Engineer: A lone arginine stands beside an alanine-rich helical patch on our target, a cation transporter.

The target sequence is: MPYDKLSDLPDAVKDNLPKHAQEIFRAAFNSASKQYDEESRWFATAWAAVENVYEKNSDGKWVKKPDHK

The starting minibinder, 92 residues long, is: SLREELEELIEEYEEYISEIEDILEELEEELEADPGDERVKRLIEDAEDALIALEVNLAILKVKRPPEIEEAIRKYRRAGRRIFENFLRKVQ

Computed backbone of the complex, before any changes:
Amino acid sequence: MPYDKLSDLPDAVKDNLPKHAQEIFRAAFNSASKQYDEESRWFATAWAAVENVYEKNSDGKWVKKPDHK
Amino acid sequence: SLREELEELIEEYEEYISEIEDILEELEEELEADPGDERVKRLIEDAEDALIALEVNLAILKVKRPPEIEEAIRKYRRAGRRIFENFLRKVQ
């Protein structure tokens, strides 16, 4: 698995996402790595999964979307 | 059509997610009333794990390319239902 734990995530992910979003990113990235040969698809999948739940607000912070509890 | 089936599966995932989120909200209220309830703590963890698995699968469905769609529908319909039903069994 490319990212076994949260501390293994890229600095850009660890520094900008809340921990729950980091868990989503890690799980989606690792799942995509088992399905696709292209690393760009792994990153695309991971960010798509995060963006289903989170959005970047006007302060540049990632917060849960209003329609997610 | 395959496109319509994919949209129906996406909606099915959104329904699973919404139902687990409602249960999670209820569990969080129960934990506030009794912060030492270890069963409720475990159920909250289980709900969060199920939500992550469903959100990951949903994201994968949304990025599938046209030649991949038919196989993805069969695989992910079964996977989503299994994740959802396994969590509901733990709540009982």
């Amino acid at each position: 698995m490319p990212y076994d734990k949260l501390s293994d995530l890229p600095d850009a992910v660890k520094d900008n996402l809340p921990k729950h979003a980091q868990e989503i990113f890690r799980a989606a990235f690792n799942s995509a790595s088992k399905q696709y040969d292209e690393e760009s698809r792994w990153f695309a999948t991971a960010w798509a999964a995060v963006e289903n739940v989170y959005e970047k607000n006007s302060d540049g912070k990632w917060v849960k979307k209003p329609d997610h509890k | 059509s395959l496109r319509e089936e994919l949209e129906e599966l996406i909606e099915e995932y959104e329904e699973y997610i919404s139902e687990i989120e409602d249960i999670l909200e209820e569990l969080e209220e129960e934990l506030e009333a009794d912060p030492g309830d270890e069963r409720v703590k475990r159920l909250i963890e289980d709900a969060e794990d199920a939500l992550i698995a469903l959100e990951v699968n949903l994201a994968i469905l949304k990025v599938k390319r046209p030649p991949e769609i038919e196989e993805a529908i069969r695989k992910y319909r079964r996977a989503g239902r299994r994740i959802f039903e396994n969590f509901l069994r733990k709540v009982q």

Analyst: That is target R41, which forms a salt bridge with binder E68, while the binder's second helix lies across the alanines. All structures and binding outcomes here are computational estimates, and none has been measured.

Engineer: Each step alters the reference, meaning the best binder so far. Should K62Y be avoided?

Analyst: Yes, predicted binding drops sharply. Binder K62, in helix 2, hydrogen bonds to target N52, and with tyrosine no reliable bound arrangement emerges. A rigid ring may be unable to stand in for lysine's flexible reach.

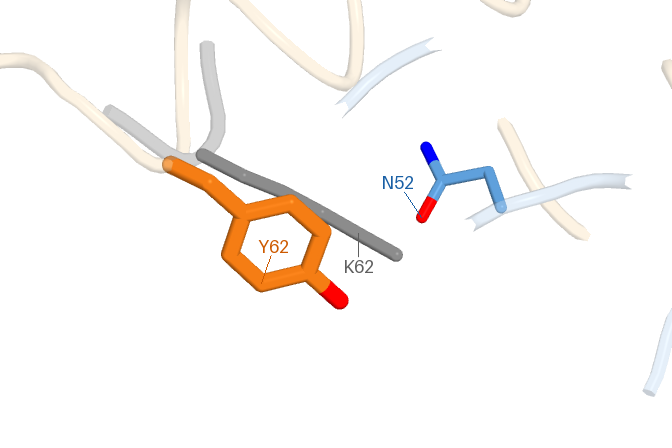
K62Y beside target N52, with the old side chain gray, the new one orange and target residues blue. Here and below, any dashes link polar atoms that lie close in one sampled model; a bond that most other predictions lack is treated as absent in the text.

Engineer: Are R3E and E55Y together likely to make the binder stickier?

Analyst: Yes, it is predicted to be stickier, and this becomes the reference. In helix 2, binder E55 touches target V53 and hydrogen bonds to H68; Y55 lies against target I24 and V53. Binder E21 picks up a bond to target H68, while binder I52 leaves target H20. Position 3 makes no lasting contact either way, so covering hydrophobic surface with the ring is the likelier cause, though it is not isolated.

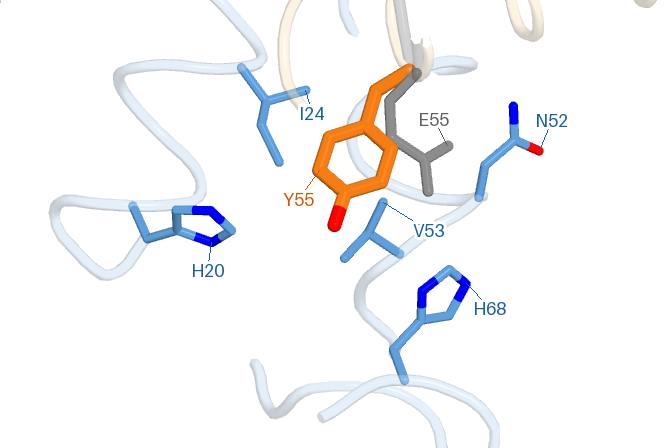
E55Y among target H20, I24, N52, V53 and H68.

Engineer: Any binding penalty from Y55W with R65V?

Analyst: Yes, a large predicted penalty, with no dependable pose. Tryptophan may be too bulky beside target I24 and V53, and valine cannot keep the salt bridge from the binder's loop residue R65 to target E38. Either could be responsible.

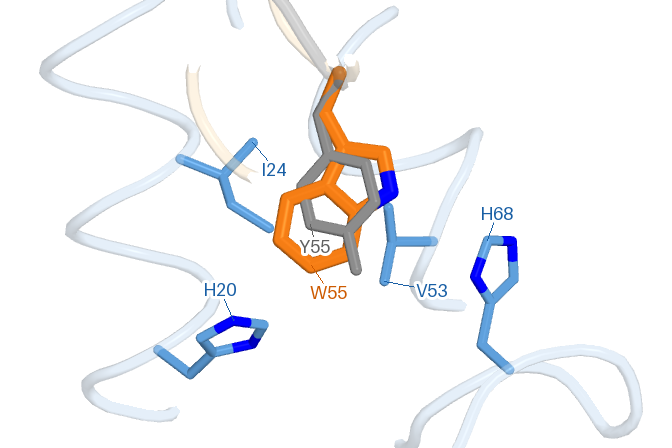
Y55W laid onto the earlier pose, near target H20, I24, V53 and H68.

Engineer: Is V56I with R65E a gain, a loss or neutral?

Analyst: A heavy predicted loss, and the binder's placement becomes uncertain. Binder V56, in helix 2, sits against target A27 and A28, where an extra carbon may not fit. The charge reversal at 65 comes with it, so this step cannot separate them.

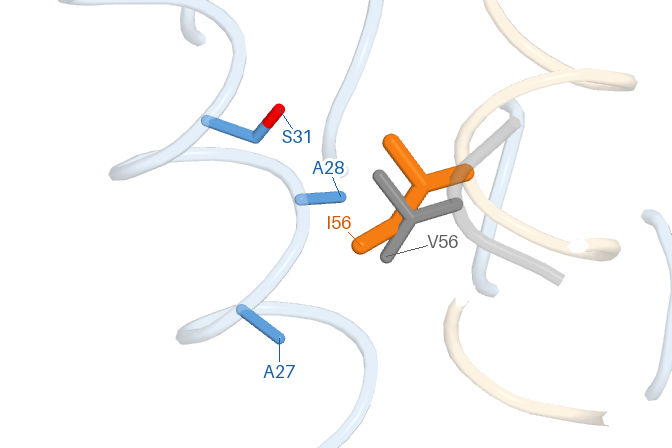
V56I facing target A27, A28 and S31.

Engineer: Is binding impaired by E25I?

Analyst: No, it is predicted to be preserved, and the reference stays. In helix 1, binder I25 still touches target K69, but the salt bridges to that lysine from binder E25 and D22 both go. They apparently contribute little.

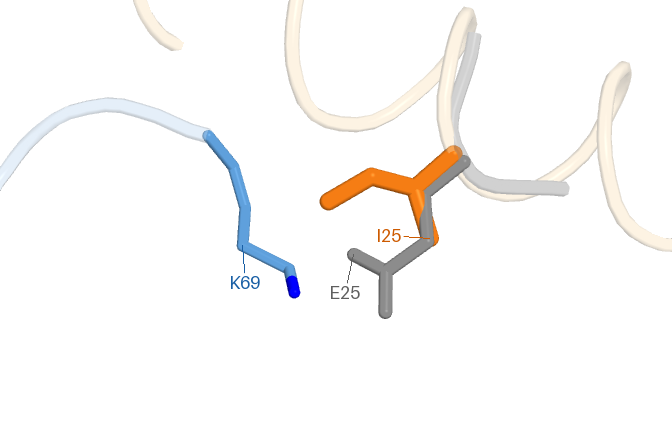
E25I next to target K69.

Engineer: Should I expect Y55L with A59H to boost binding?

Analyst: No, expect a steep decline, with no convincing complex. Leucine gives up the ring covering target I24 and V53, while histidine adds bulk where binder A59, in helix 2, meets target A48 and A49. Both could hurt.

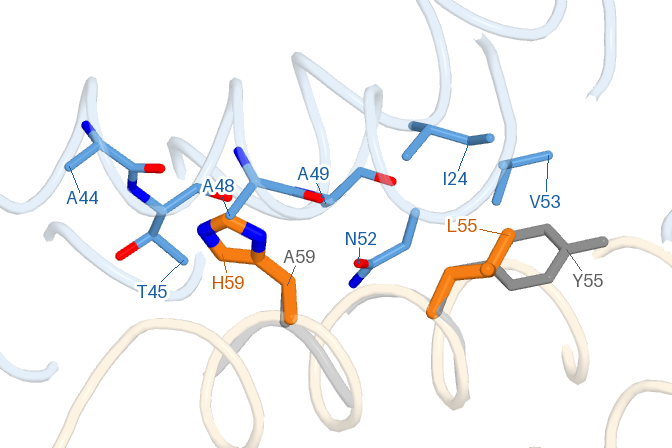
A59H and Y55L laid onto the earlier pose, near target I24, A48, A49 and V53.

Engineer: Should A59R on its own be avoided?

Analyst: Yes, computed binding falls a long way, and the binder finds no settled position. Alanine's methyl group lets the helix approach target A48 and A49 closely. A long, charged side chain probably prevents that.

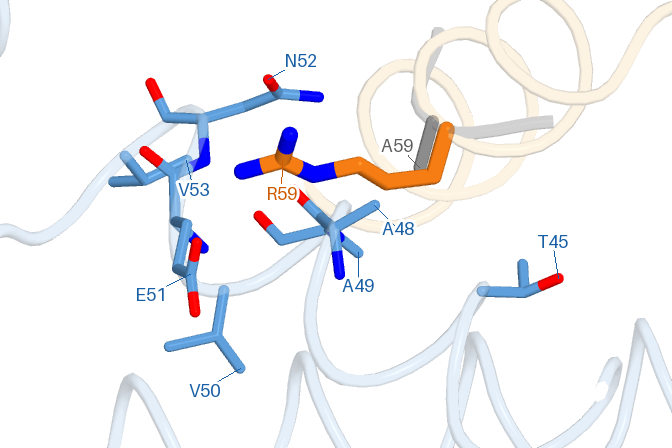
A59R laid onto the earlier pose, near target T45, A48, A49 and N52.

Engineer: Is E21D with E68D likely to make it stickier?

Analyst: No, it is predicted to be far less sticky, with no trustworthy pose. Binder E21, in helix 1, bonds to target H68, and binder E68, in helix 3, pairs with target R41. Aspartate keeps the charge but is one carbon shorter, so reach may matter at either site.

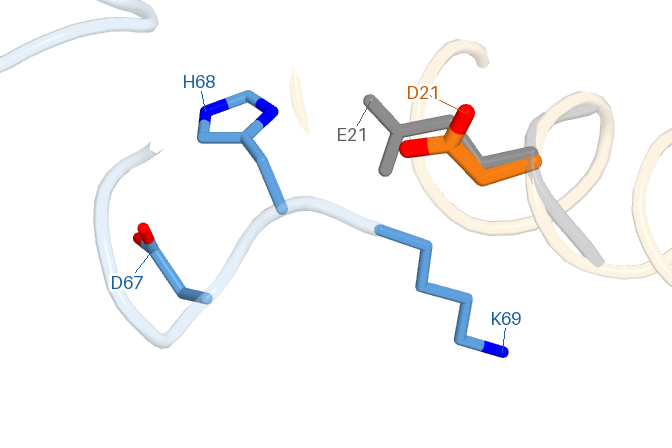
E21D laid onto the earlier pose, beside target D67, H68 and K69.

Engineer: Any penalty from V56F?

Analyst: Yes, a severe one is predicted, and the docking becomes unreliable. Valine fits against target A27 and A28, and a phenyl ring there probably holds the helices apart.

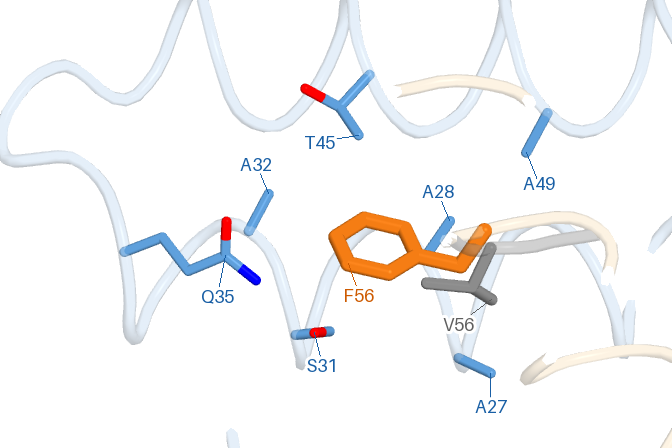
V56F among target A27, A28, S31 and A32.

Engineer: How would you label R65E with E68N: gain, loss or neutral?

Analyst: A large modelled loss. Neither new side chain holds a contact, so the salt bridges to target E38 and R41 both vanish. Binder K62 also loses its bond to target N52. This charged patch seems to need a partner.

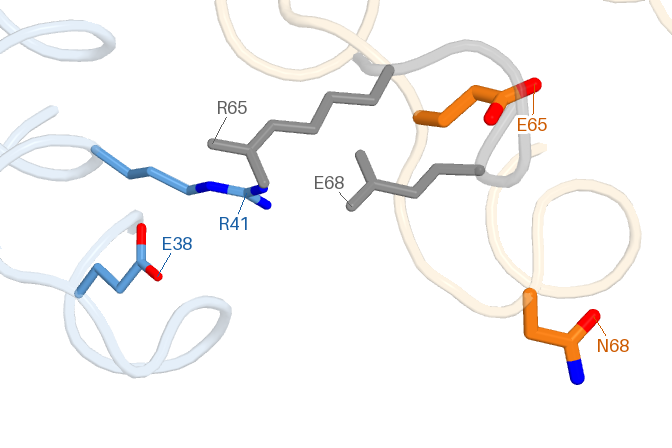
R65E and E68N near target E38 and R41.

Engineer: Is binding impaired by I17M with Y76F?

Analyst: Yes, badly, in the prediction. Binder position 17, in helix 1, only grazes target H68 before and after. In helix 3, F76 lacks the hydroxyl that bonds to target Q35. That is the visible change, but it need not be the cause.

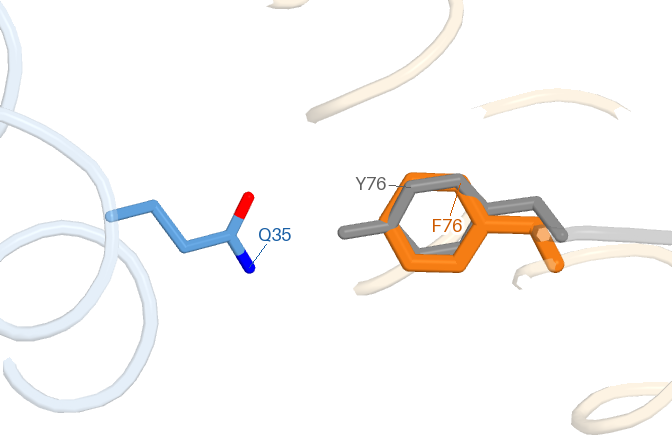
Y76F beside target Q35.

Engineer: Should I expect K64A to boost binding?

Analyst: Yes, a large boost is predicted, and this becomes the reference. The binder's loop residue K64 hydrogen bonds to target Y36 in the outgoing reference, whereas alanine makes no stable contact. Binder D22 also loses its salt bridge to target K69. The contacts don't explain the gain, though removing a flexible, charged side chain might lower the cost of docking.

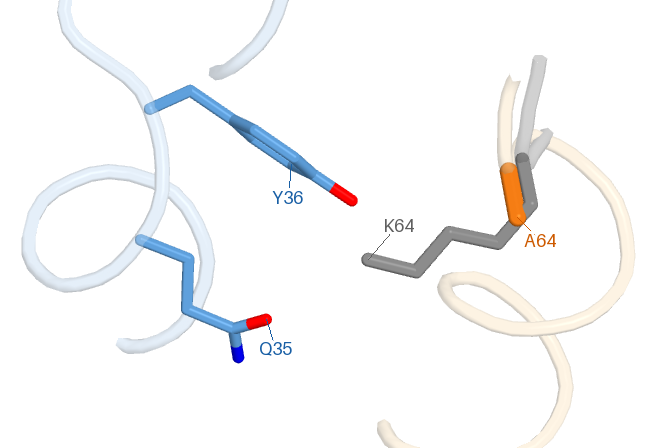
K64A near target Q35 and Y36.

Engineer: Should Y76D be avoided?

Analyst: Not necessarily; it is predicted to be neutral, and the reference keeps Y76. The bond to target Q35 disappears, while binder I60 gains contact with target T45. That bond looks dispensable here, which cautions against blaming its loss for the I17M and Y76F result.

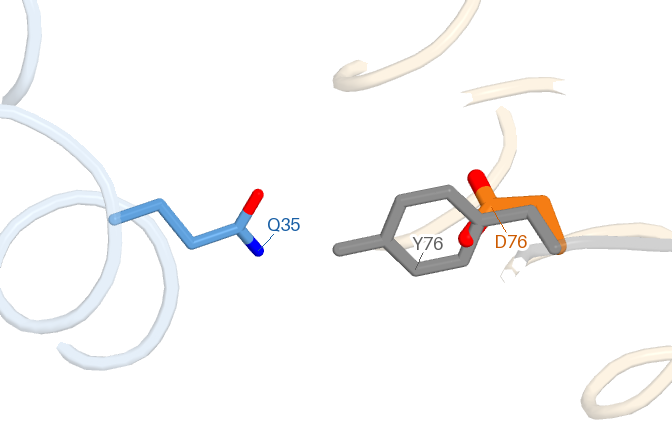
Y76D beside target Q35.

Engineer: Is V56M likely to make the binder stickier?

Analyst: No, expect it to be much less sticky, with no well-defined complex. Even a flexible replacement for valine fares poorly against target A27 and A28, which suggests a tight limit on size.

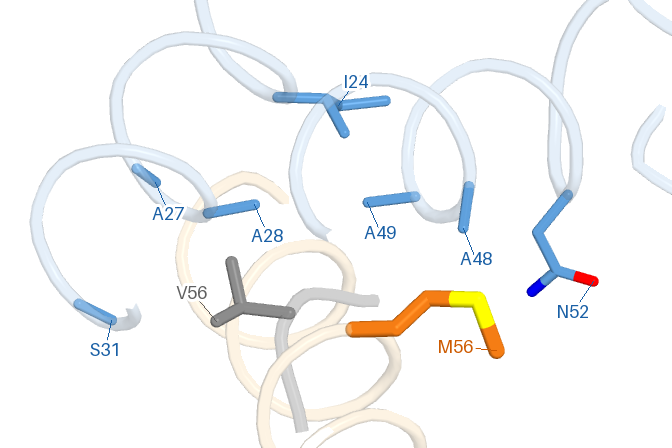
V56M among target I24, A27, A28, S31 and A49.

Engineer: Any binding penalty from I60F?

Analyst: None; it is a predicted bonus and joins the reference. Binder I60, in helix 2, only brushes target S31, Q35, Y36 and T45, whereas F60 rests against all four and A32. The ring seems to fill spare room. Binder Y55 gains a backbone hydrogen bond to target N52, and binder L58 takes over from K62 in packing against that residue.

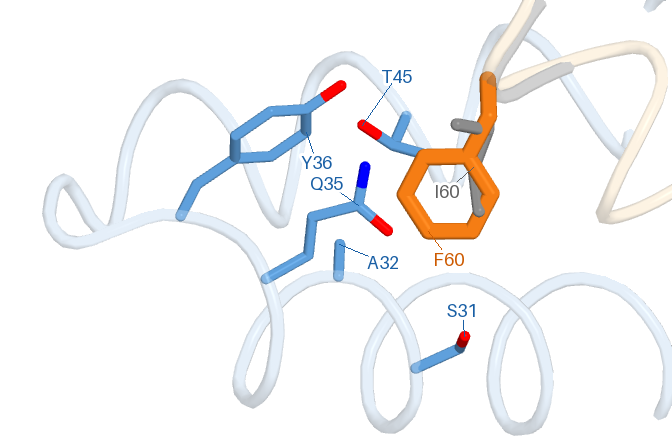
I60F among target S31, A32, Q35, Y36 and T45.

Engineer: Is Y55R a gain, a loss or neutral?

Analyst: A predicted loss. Arginine still touches target V53 but gives up I24 and the backbone bond to N52. Other contacts rearrange, and binder E21 loses its bond to target H68. This hydrophobic patch appears to suit tyrosine better than a charged chain.

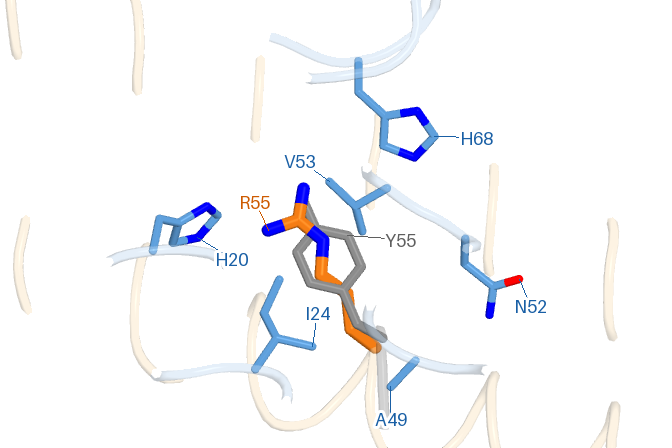
Y55R near target I24, N52, V53 and H68.

Engineer: Is binding impaired by F60Y?

Analyst: No, computed binding is preserved, and the reference keeps F60. Tyrosine retains the same packing and adds hydrogen bonds to target S31 and to the backbone of S31 and A32. Those may only repay the cost of stripping water from the hydroxyl.

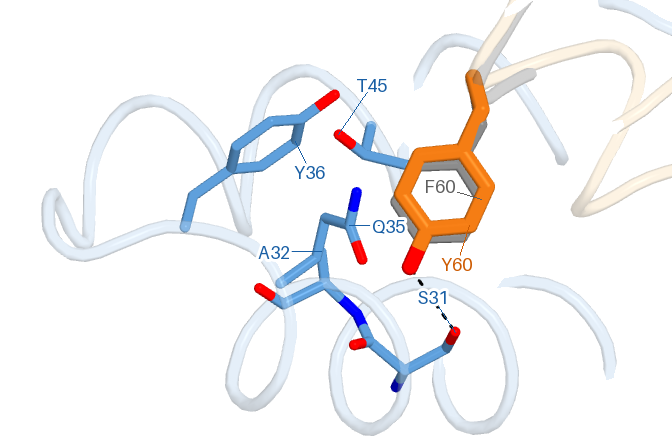
F60Y among target S31, A32, Q35, Y36 and T45.

Engineer: Should I expect R65E alone to boost binding?

Analyst: No, expect little change, so R65 stays. Arginine pairs with target E38 but sits near the like charge of target R41; glutamate pairs with R41 instead. That points toward V56I and E68N in the earlier losses involving R65E, although the reference has changed since.

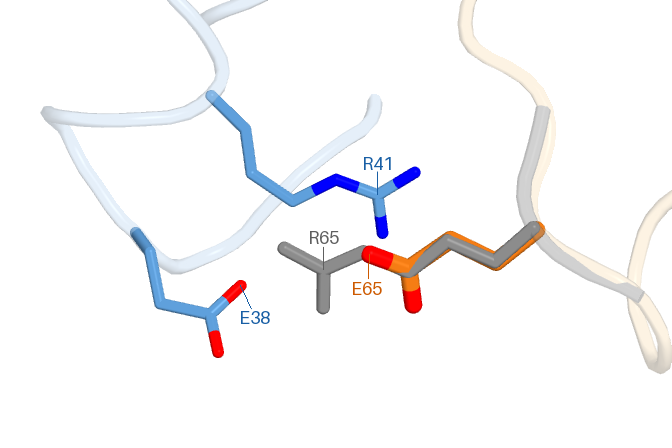
R65E near target E38 and R41.

Engineer: Should L58F with A59M be avoided?

Analyst: Yes, predicted binding drops. In helix 2, binder F58 touches target N52 as leucine does, and binder M59 extends beyond target A48 and A49 to N52. Binder Y55 and K62 both lose their bonds to that asparagine, though binder I52 gains target H20 and I24. Crowding by either substitution is plausible.

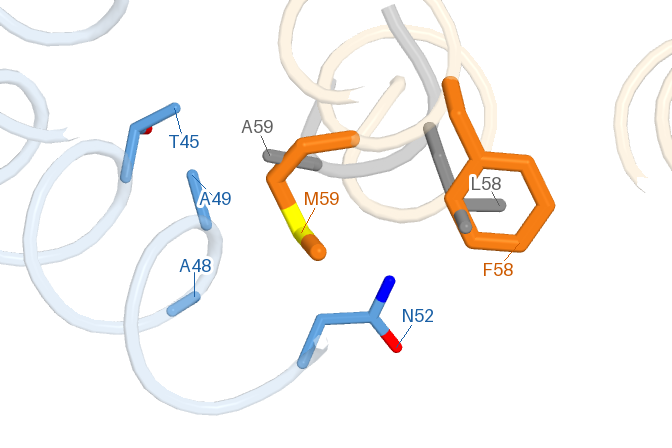
A59M and L58F near target T45, A48, A49 and N52.

Engineer: Which design comes out best overall?

Analyst: The one carrying R3E, E55Y, I60F and K64A. It is predicted to bind far better than the start, with a confidently modelled interface.

Its sequence is: SLEEELEELIEEYEEYISEIEDILEELEEELEADPGDERVKRLIEDAEDALIALYVNLAFLKVARPPEIEEAIRKYRRAGRRIFENFLRKVQ

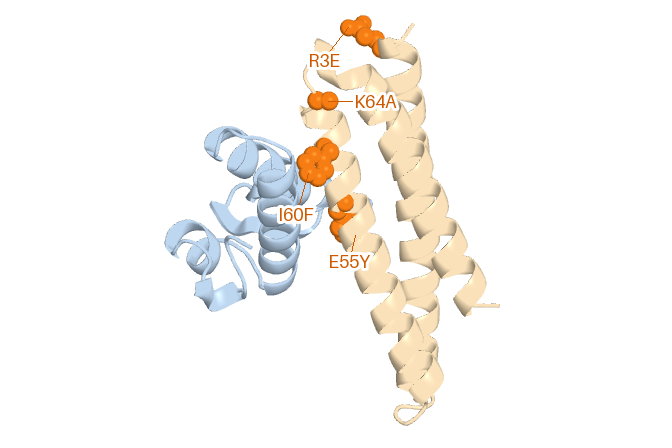
The final complex, with the target pale blue, the binder pale orange and side chains that differ from the start as orange spheres.

Engineer: So what does this target want from a binder?

Analyst: The predictions favor an interface carried by helix 2, with side chains sized to the surface opposite. Binder V56 and A59 stay small against the target's alanines. Rings suit the roomier sites: tyrosine at 55 over target I24 and V53, and phenylalanine or tyrosine at 60 among target S31, A32, Q35, Y36 and T45.

Around that core, they favor alanine over lysine at binder position 64, and keeping binder K62 for target N52. Glutamates at 21 and 68 appear useful for reaching target H68 and R41, though that evidence comes from paired substitutions. Binder position 65 accepts arginine or glutamate. The predictions argue against added bulk at 56 or 59, charge at 55, and assuming that another hydrogen bond means stronger binding.